Design review of an antibody Fv against a tail assembly chaperone

The binder covers a mostly helical surface of a tail assembly chaperone, where charged and polar side chains lie beside exposed valines and a lysine-bearing loop.

Target sequence: MKEITKKIEYKGNEYKLVFNLNVMEEIQNKYGTVARWGEITDGGKKNEPNIKALRFGITCMINEGIEIDNDEKGTDIPLLTEKQVGRIISELGIEEVAEQMQSAVVDSTKSSEKNS

Starting design: VH: EVQLQESGPSLVKPSQTLSLTCSVTGDSNSSGSWSWIRKFPGNKLEYMGYISYYGITIYHPSLKSRISITRDTSKNQHYLQLSSVTTEDTATYYCANGALAYWGEGTLVTVSA VL: DIVLTQSPATLSVTPGDSVSLSCRASQSVQTALHWYQQKSHESPRLLIKYANELESGIPSRFSGSGSGTDFTLSINSVETEDFGMYFCQQSDLFLSTFGGGTKLEIK

Folding the sequences together gives this model.
Amino acid sequence: MKEITKKIEYKGNEYKLVFNLNVMEEIQNKYGTVARWGEITDGGKKNEPNIKALRFGITCMINEGIEIDNDEKGTDIPLLTEKQVGRIISELGIEEVAEQMQSAVVDSTKSSEKNS
Amino acid sequence: EVQLQESGPSLVKPSQTLSLTCSVTGDSNSSGSWSWIRKFPGNKLEYMGYISYYGITIYHPSLKSRISITRDTSKNQHYLQLSSVTTEDTATYYCANGALAYWGEGTLVTVSA
Amino acid sequence: DIVLTQSPATLSVTPGDSVSLSCRASQSVQTALHWYQQKSHESPRLLIKYANELESGIPSRFSGSGSGTDFTLSINSVETEDFGMYFCQQSDLFLSTFGGGTKLEIK
Repeated sequence: MKEITKKIEYKGNEYKLVFNLNVMEEIQNKYGTVARWGEITDGGKKNEPNIKALRFGITCMINEGIEIDNDEKGTDIPLLTEKQVGRIISELGIEEVAEQMQSAVVDSTKSSEKNS
Repeated sequence: EVQLQESGPSLVKPSQTLSLTCSVTGDSNSSGSWSWIRKFPGNKLEYMGYISYYGITIYHPSLKSRISITRDTSKNQHYLQLSSVTTEDTATYYCANGALAYWGEGTLVTVSA
Repeated sequence: DIVLTQSPATLSVTPGDSVSLSCRASQSVQTALHWYQQKSHESPRLLIKYANELESGIPSRFSGSGSGTDFTLSINSVETEDFGMYFCQQSDLFLSTFGGGTKLEIK
């Protein structure tokens, strides 16, 4: 059995990366389509990833995870700001965090699969 | 401006593995997102898959058991391997960037006994 | 898979005619729909991205419209260099699909 759960760990905290309809809507509101957001976070035409778009998507995904946990556990853990997420990315490394983000997005789409 | 060039064999026998190389020039950044596309006789295009800037691969479901896309950033190259080929894999193979704005010239691969 | 259906399969026209090519998606792709031209012995060339954004260097006689499932590529006053294959492509959520193409040929 293979469990596919993407998360990042920072200073003793575990942040789940959730990509669902709520996150897709936030991305659509800011970038027009999820497709355009995906393109620019992956380098786009100039082969230069857009760091602001990357941080925004990661922030949405972390905060959805926090909100889900709060609802399920009856807690009120505060959401992260984009600047707080920026500091996490800076300490862990852009490539490491972006890989986890992109894996979470892929796992949440039709190209994901579960193994027994 | 990015330029791409496919290379590899033009003839492959059934059941063998098709291996192609895409060489990237005109960009000092060896990291990028890269796609493979093929065009069948009769002008049908098929998106085969890609490798992301961060190294995540995404494959067309019909090819998932047979396809591998890899890269060597030190050589500015990325690679396509397609195993267990049949005559139905005869096509012109293109590499492109992830946004599909820059395409290689294409290479015809014939699968024949 | 998102299926893109292009029509007509072949369109025969005289230079100077204005034409429209259709692409219909099996489900909404919002505006993540792109158009390519491929002439004989050439690689595909991007014309229109995100339904209606003209790619740099492409003549203004090309334009795109639509969203959701129904998309149109328009060529105002076809020139002899415009004959060839035209493909639509969707890029929603990382995996692309292509339409079957429309051949634009001289009458």

All structures and effects here come from computation, not experiment. Numbering is sequential along each chain and follows no antibody scheme. At the start, the heavy chain meets target Asp42, the loop around target Lys45 and Asn47, and the helix carrying target Gln102. The light chain lies mainly along target Gln28 to Glu39. Each candidate is made from the running best, initially the starting design, and compared with it.

1. Given light-chain Thr31Ser, Glu55Phe, Leu93Ile and Leu95Ile, the model expects diminished binding. Light-chain Phe55 cannot keep the glutamate's salt bridge to target Lys45, and heavy-chain Tyr102 also leaves that lysine. Light-chain Ile93 adds target Val105 to its Val34 contact, light-chain Lys49 pairs with target Glu39, and the other edited positions change little. The lost salt bridge is a plausible cause, though no edit is isolated. The starting design stays.

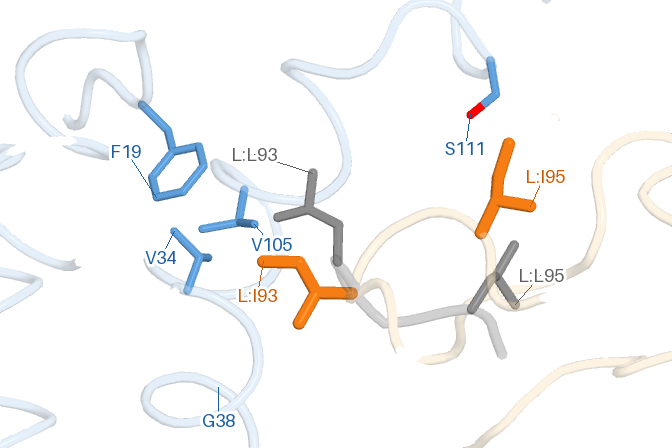
Light-chain Leu93Ile and Leu95Ile, old side chains gray and new ones orange, with target residues including Phe19, Val34 and Val105 in blue. The close-ups each come from a single predicted structure, whose polar contacts are dashed; a bond that most other predictions lack is treated as absent in the text.

2. With heavy-chain Ser52Ile, the predicted association seems to deteriorate sharply. The serine hydrogen-bonds to target Gln102, whereas the isoleucine variant cannot be placed reliably on the target. A branched hydrocarbon has no hydroxyl to offer and may crowd this polar site. The edit is dropped.

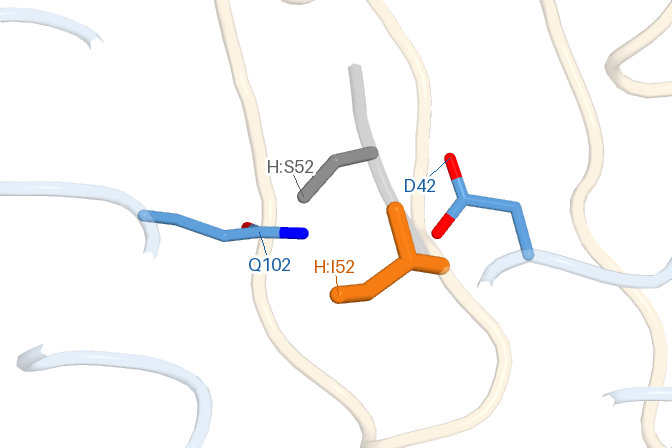
Heavy-chain Ser52Ile with target Asp42 and Gln102.

3. In the heavy-chain Tyr50His mutant, computed binding is greatly diminished. The tyrosine grazes target Asp42 and Gln102, the histidine only Asp42, while heavy-chain Tyr54 gains contact with target Leu54 and Ile94. The smaller ring may let the interface shift, but these modest changes do not explain so large a loss. The tyrosine stays.

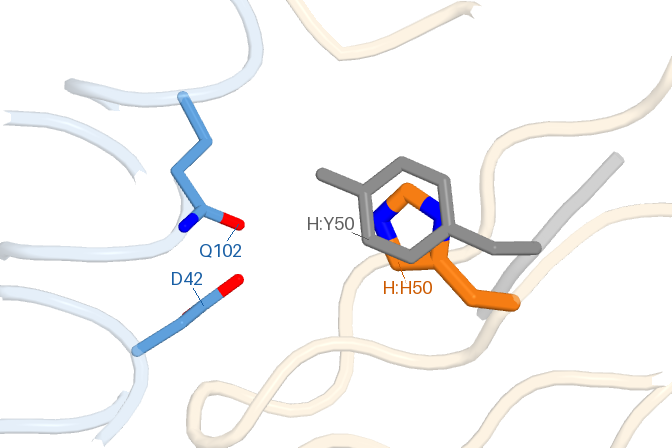
Heavy-chain Tyr50His with target Asp42 and Gln102.

4. The verdict on heavy-chain Gly32Ser is that it is predicted to bind worse. The glycine lightly touches target Asn47, and the serine brushes target Gly44 as well. The contacts show no clear cause, though the loop may need glycine's backbone freedom. The edit is not kept.

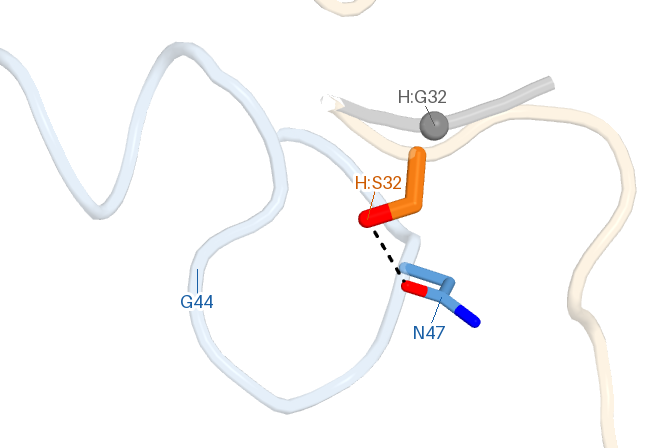
Heavy-chain Gly32Ser with target Gly44 and Asn47.

5. What light-chain Leu95Gly does to modelled binding is improve it. Neither residue makes lasting contact with the target, but heavy-chain Tyr50 gains a hydrogen bond to target Asp42, and light-chain Leu93 settles against target Phe19. The benefit therefore looks indirect, perhaps because a less bulky, more flexible loop lets its neighbours seat better. This becomes the running best.

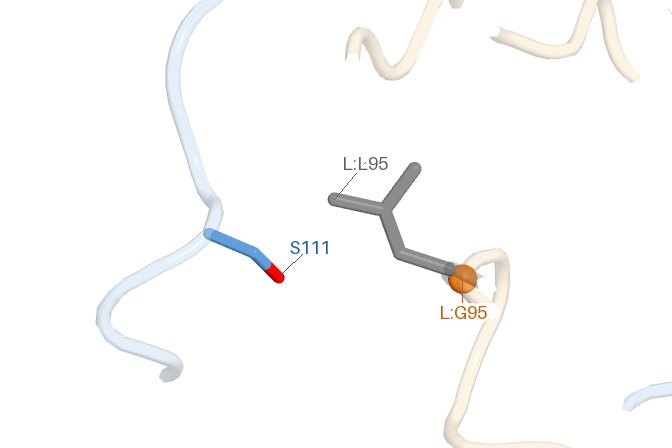
Light-chain Leu95Gly with target Ser111.

6. Given heavy-chain Ala99Pro, the model expects improved binding. The alanine rests against target Glu39, and the proline extends that contact to target Gly44 and Lys45. Its ring adds packing surface and restricts the backbone, which may hold CDR-H3 in a shape that suits the target loop. The edit is carried forward.

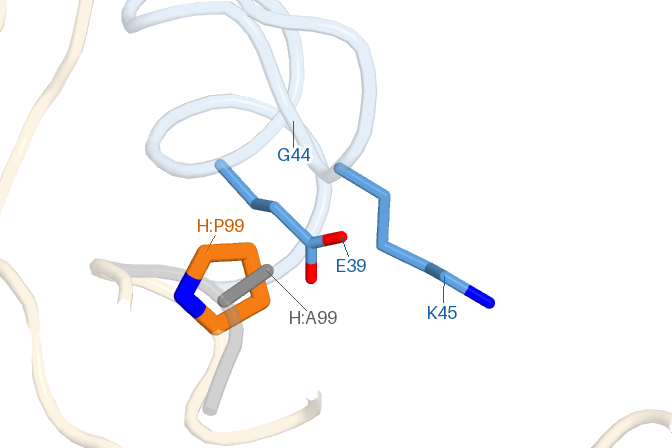
Heavy-chain Ala99Pro with target Glu39, Gly44 and Lys45.

7. With heavy-chain Ser52Asn, the modelled association seems to deteriorate severely. The hydrogen bond to target Gln102 disappears, and the asparagine lies against target Asp42. Heavy-chain Ser33 loses its hydrogen bond to that aspartate, heavy-chain Tyr53 its packing there, and heavy-chain Tyr54 its contact with target Pro49. Polarity alone appears insufficient, as the longer side chain probably displaces its neighbours. The serine stays.

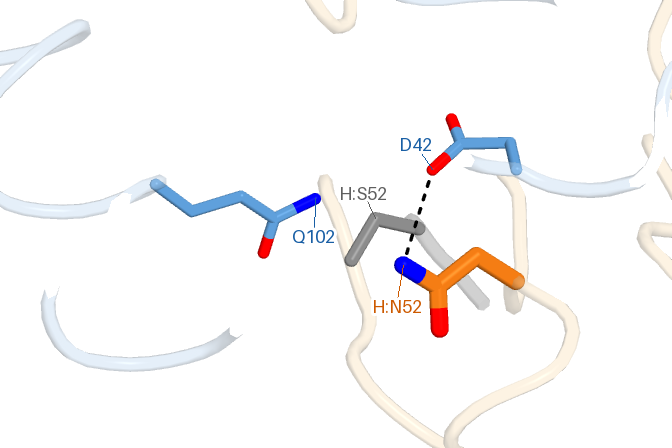
Heavy-chain Ser52Asn with target Asp42 and Gln102.

8. In the heavy-chain Tyr54Glu mutant, predicted binding is greatly diminished. The tyrosine hydrogen-bonds to the backbone of target Thr41 and lies across target Pro49, Glu95, Ala98, Glu99 and Gln102. The variant yields no dependable bound structure. Glutamate likely suffers both from losing the ring and from bringing negative charge near the target's glutamates. The edit is dropped.

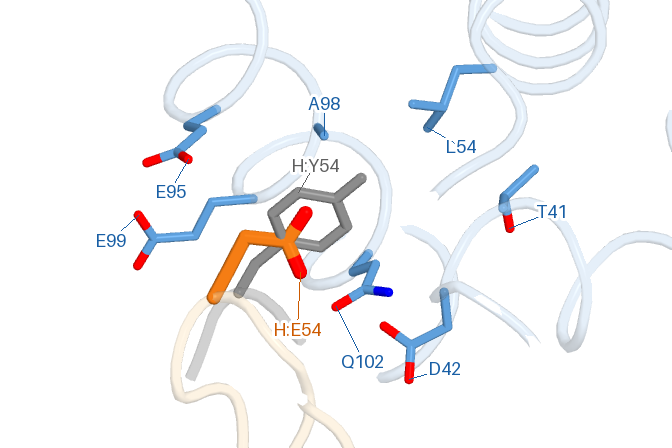
Heavy-chain Tyr54Glu, laid onto the earlier design's pose, with target residues including Thr41, Glu95 and Glu99.

9. As for heavy-chain Ser31Gly, it is predicted to bind about the same. Both residues skim target Asn47, so the serine side chain seems to contribute little. Heavy-chain Asn29 gains a hydrogen bond to the backbone of target Lys46 without evident benefit. The running best is unchanged.

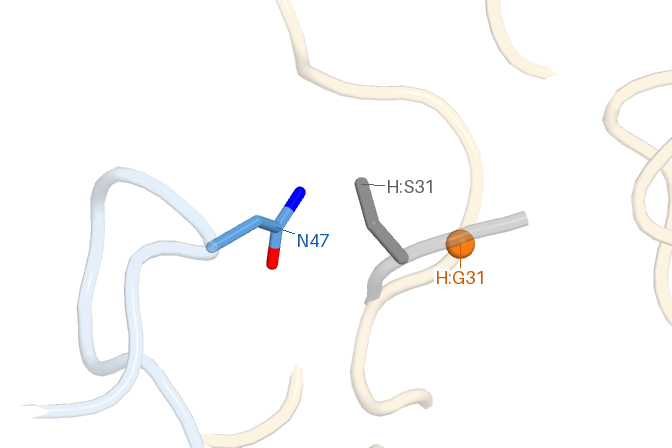
Heavy-chain Ser31Gly with target Asn47.

10. What heavy-chain Ser33Ala does to computed binding is essentially nothing. A hydrogen bond to target Asp42 gives way to faint contact with target Asp42 and Asn47. That bond appears dispensable, possibly because other heavy-chain groups also engage the aspartate. The serine is retained.

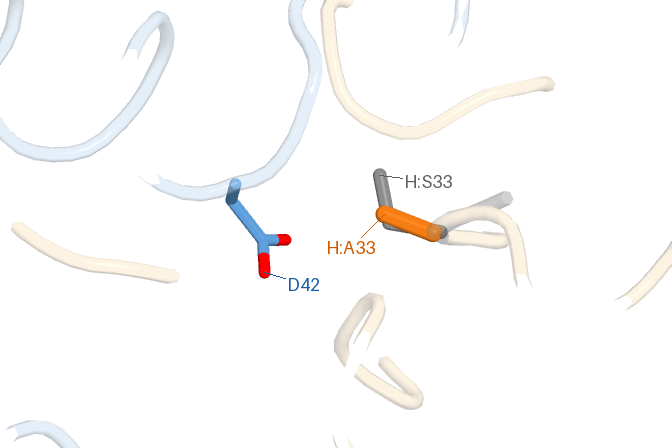
Heavy-chain Ser33Ala with target Asp42.

11. Given heavy-chain Ser52His, the model expects much diminished binding. Where serine hydrogen-bonds to target Gln102, histidine leaves the binder's placement uncertain. Hydrophobic, amide and aromatic replacements have now all fared badly, and all are larger than serine, which suggests a tight space suited to a small hydroxyl. The edit is discarded.

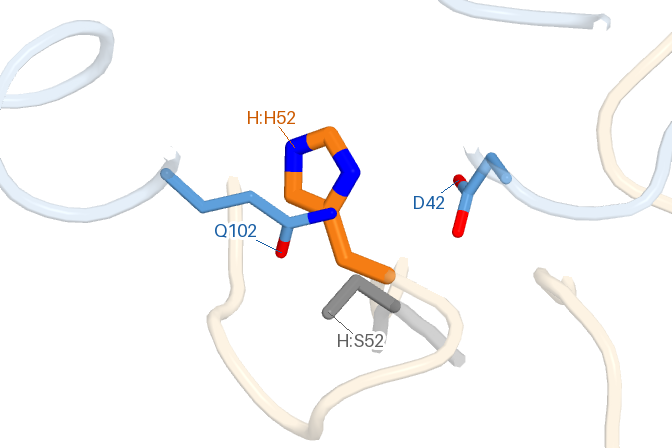
Heavy-chain Ser52His with target Asp42 and Gln102.

12. With heavy-chain Tyr54Phe and Ile56Val plus light-chain Ser91Ala and Phe94Tyr, the predicted association seems to improve. Heavy-chain Phe54 gives up the hydrogen bond to target Thr41 but keeps the ring's packing, and heavy-chain Val56 touches target Gln102 as well as Glu99. Light-chain Tyr94 stays on target Val105 and trades target Gln102 and Val106 for Thr109, while light-chain Ala91, like the serine, only grazes target Ala35. Heavy-chain Ser33 loses its bond to target Asp42. A better fit along the helix may account for the gain, but no single edit can be credited. All four are carried forward.

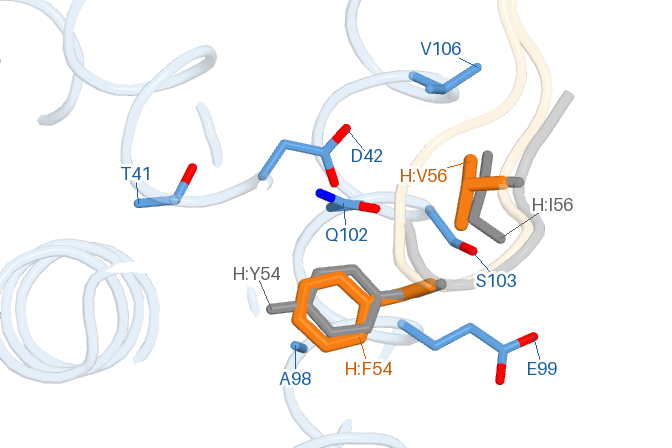
Heavy-chain Tyr54Phe and Ile56Val with target residues including Thr41, Ala98, Glu99 and Gln102.

13. In the light-chain Tyr50Trp mutant, modelled binding is preserved. Tryptophan keeps the packing against target Ala35 and Arg36 but lacks the tyrosine's hydrogen bond to target Glu39. An aromatic face may be the main requirement, or the larger ring may offset the lost bond. The tyrosine stays.

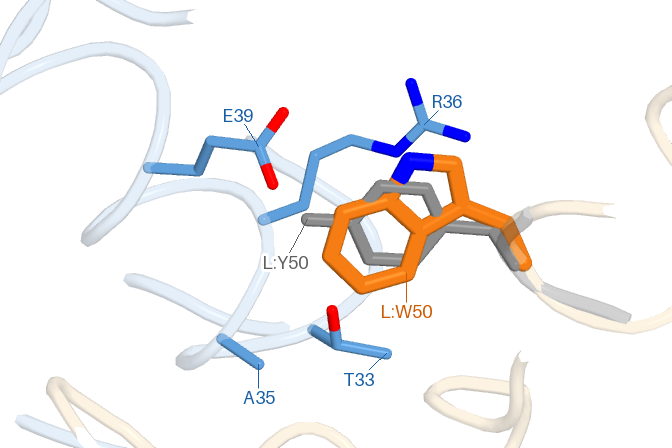
Light-chain Tyr50Trp with target Thr33, Ala35, Arg36 and Glu39.

14. The verdict on light-chain Ser56Arg is that it is expected to bind about as well. Both residues make only glancing contact with target Lys45. Arginine can presumably turn toward solvent, avoiding the like charge while gaining nothing. The edit is not adopted.

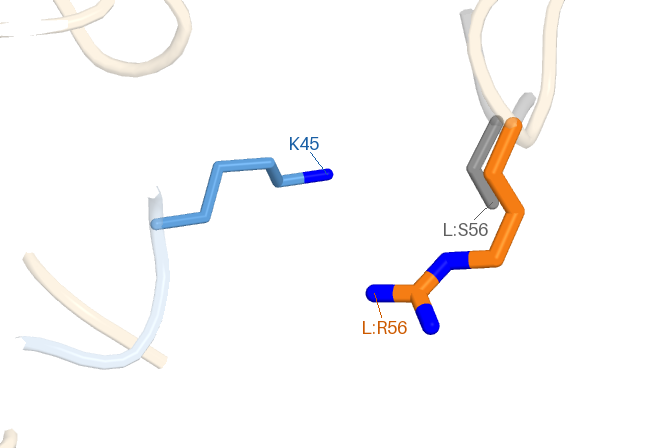
Light-chain Ser56Arg with target Lys45.

15. What heavy-chain Tyr102Phe does to predicted binding, relative to the running best, is next to nothing. Either ring lies against target Lys45, suggesting that the aromatic surface supplies the contact and the hydroxyl adds little. The tyrosine is retained.

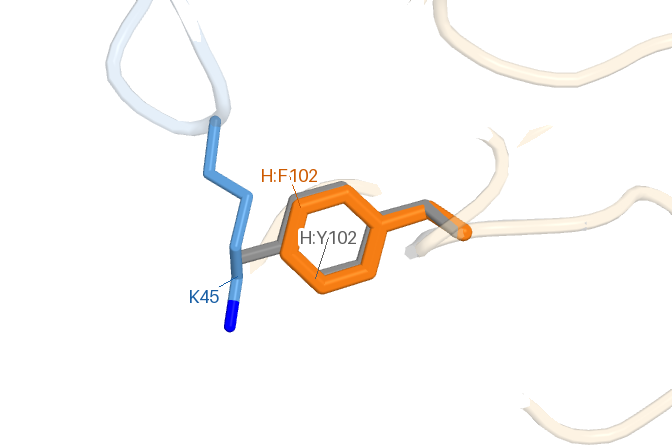
Heavy-chain Tyr102Phe with target Lys45.

16. Given light-chain Thr31Arg, the model expects essentially unaltered binding. Threonine and arginine alike just brush target Thr33, and the new charge finds no partner, as might be expected at the rim of an interface. The running best stands.

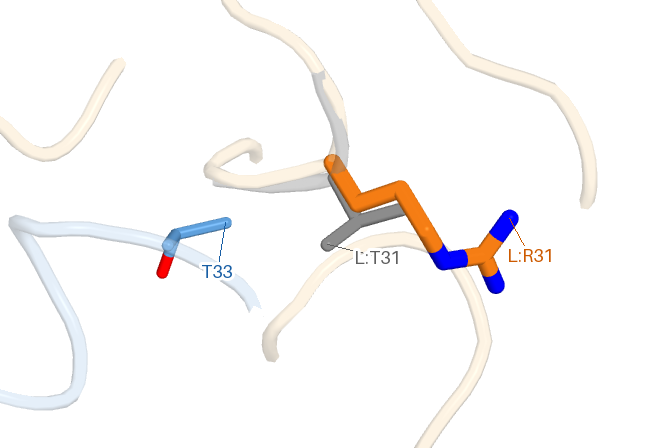
Light-chain Thr31Arg with target Thr33.

The best design overall is candidate 12, which has a confidently modelled interface and is predicted to bind far better than the start. It carries heavy-chain Tyr54Phe, Ile56Val and Ala99Pro, and light-chain Ser91Ala, Phe94Tyr and Leu95Gly.

Final design: VH: EVQLQESGPSLVKPSQTLSLTCSVTGDSNSSGSWSWIRKFPGNKLEYMGYISYFGVTIYHPSLKSRISITRDTSKNQHYLQLSSVTTEDTATYYCANGPLAYWGEGTLVTVSA VL: DIVLTQSPATLSVTPGDSVSLSCRASQSVQTALHWYQQKSHESPRLLIKYANELESGIPSRFSGSGSGTDFTLSINSVETEDFGMYFCQQADLYGSTFGGGTKLEIK

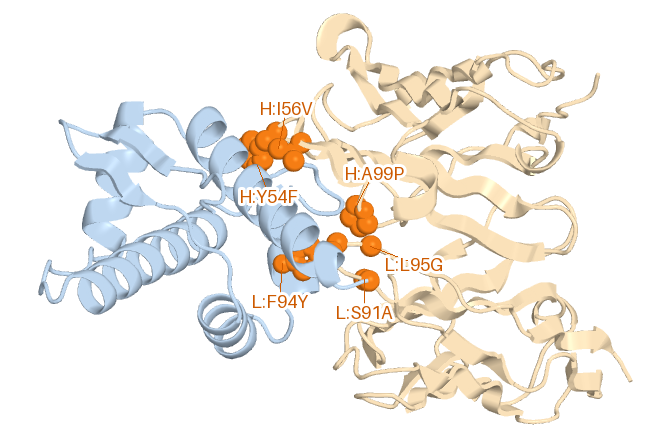
The final complex, target pale blue and binder pale orange, with side chains that differ from the start as orange spheres.

Against this target, the predictions favor a closely fitted heavy-chain core: Tyr50 bonding to target Asp42, a small Ser52 bonding to target Gln102, and an aromatic ring at position 54 between target Pro49 and the helix around Glu99. They also favor proline at heavy-chain 99 and glycine at heavy-chain 32 and light-chain 95, probably in part for loop shape.

Around that core, the favored design sets aromatic rings at light-chain 50 and heavy-chain 102 against target Arg36 and Lys45, which also form salt bridges with light-chain Glu53 and Glu55, respectively. Heavy-chain Ile58 and light-chain Leu93 and Tyr94 cover the target's valines, though neither these contacts nor the salt bridges are tested alone. The single edits at heavy-chain 31 and 33 and light-chain 31 and 56 make little predicted difference. The predictions argue against enlarging heavy-chain 52, putting an acid at heavy-chain 54 or histidine at heavy-chain 50, and, less certainly, removing the charge at light-chain 55.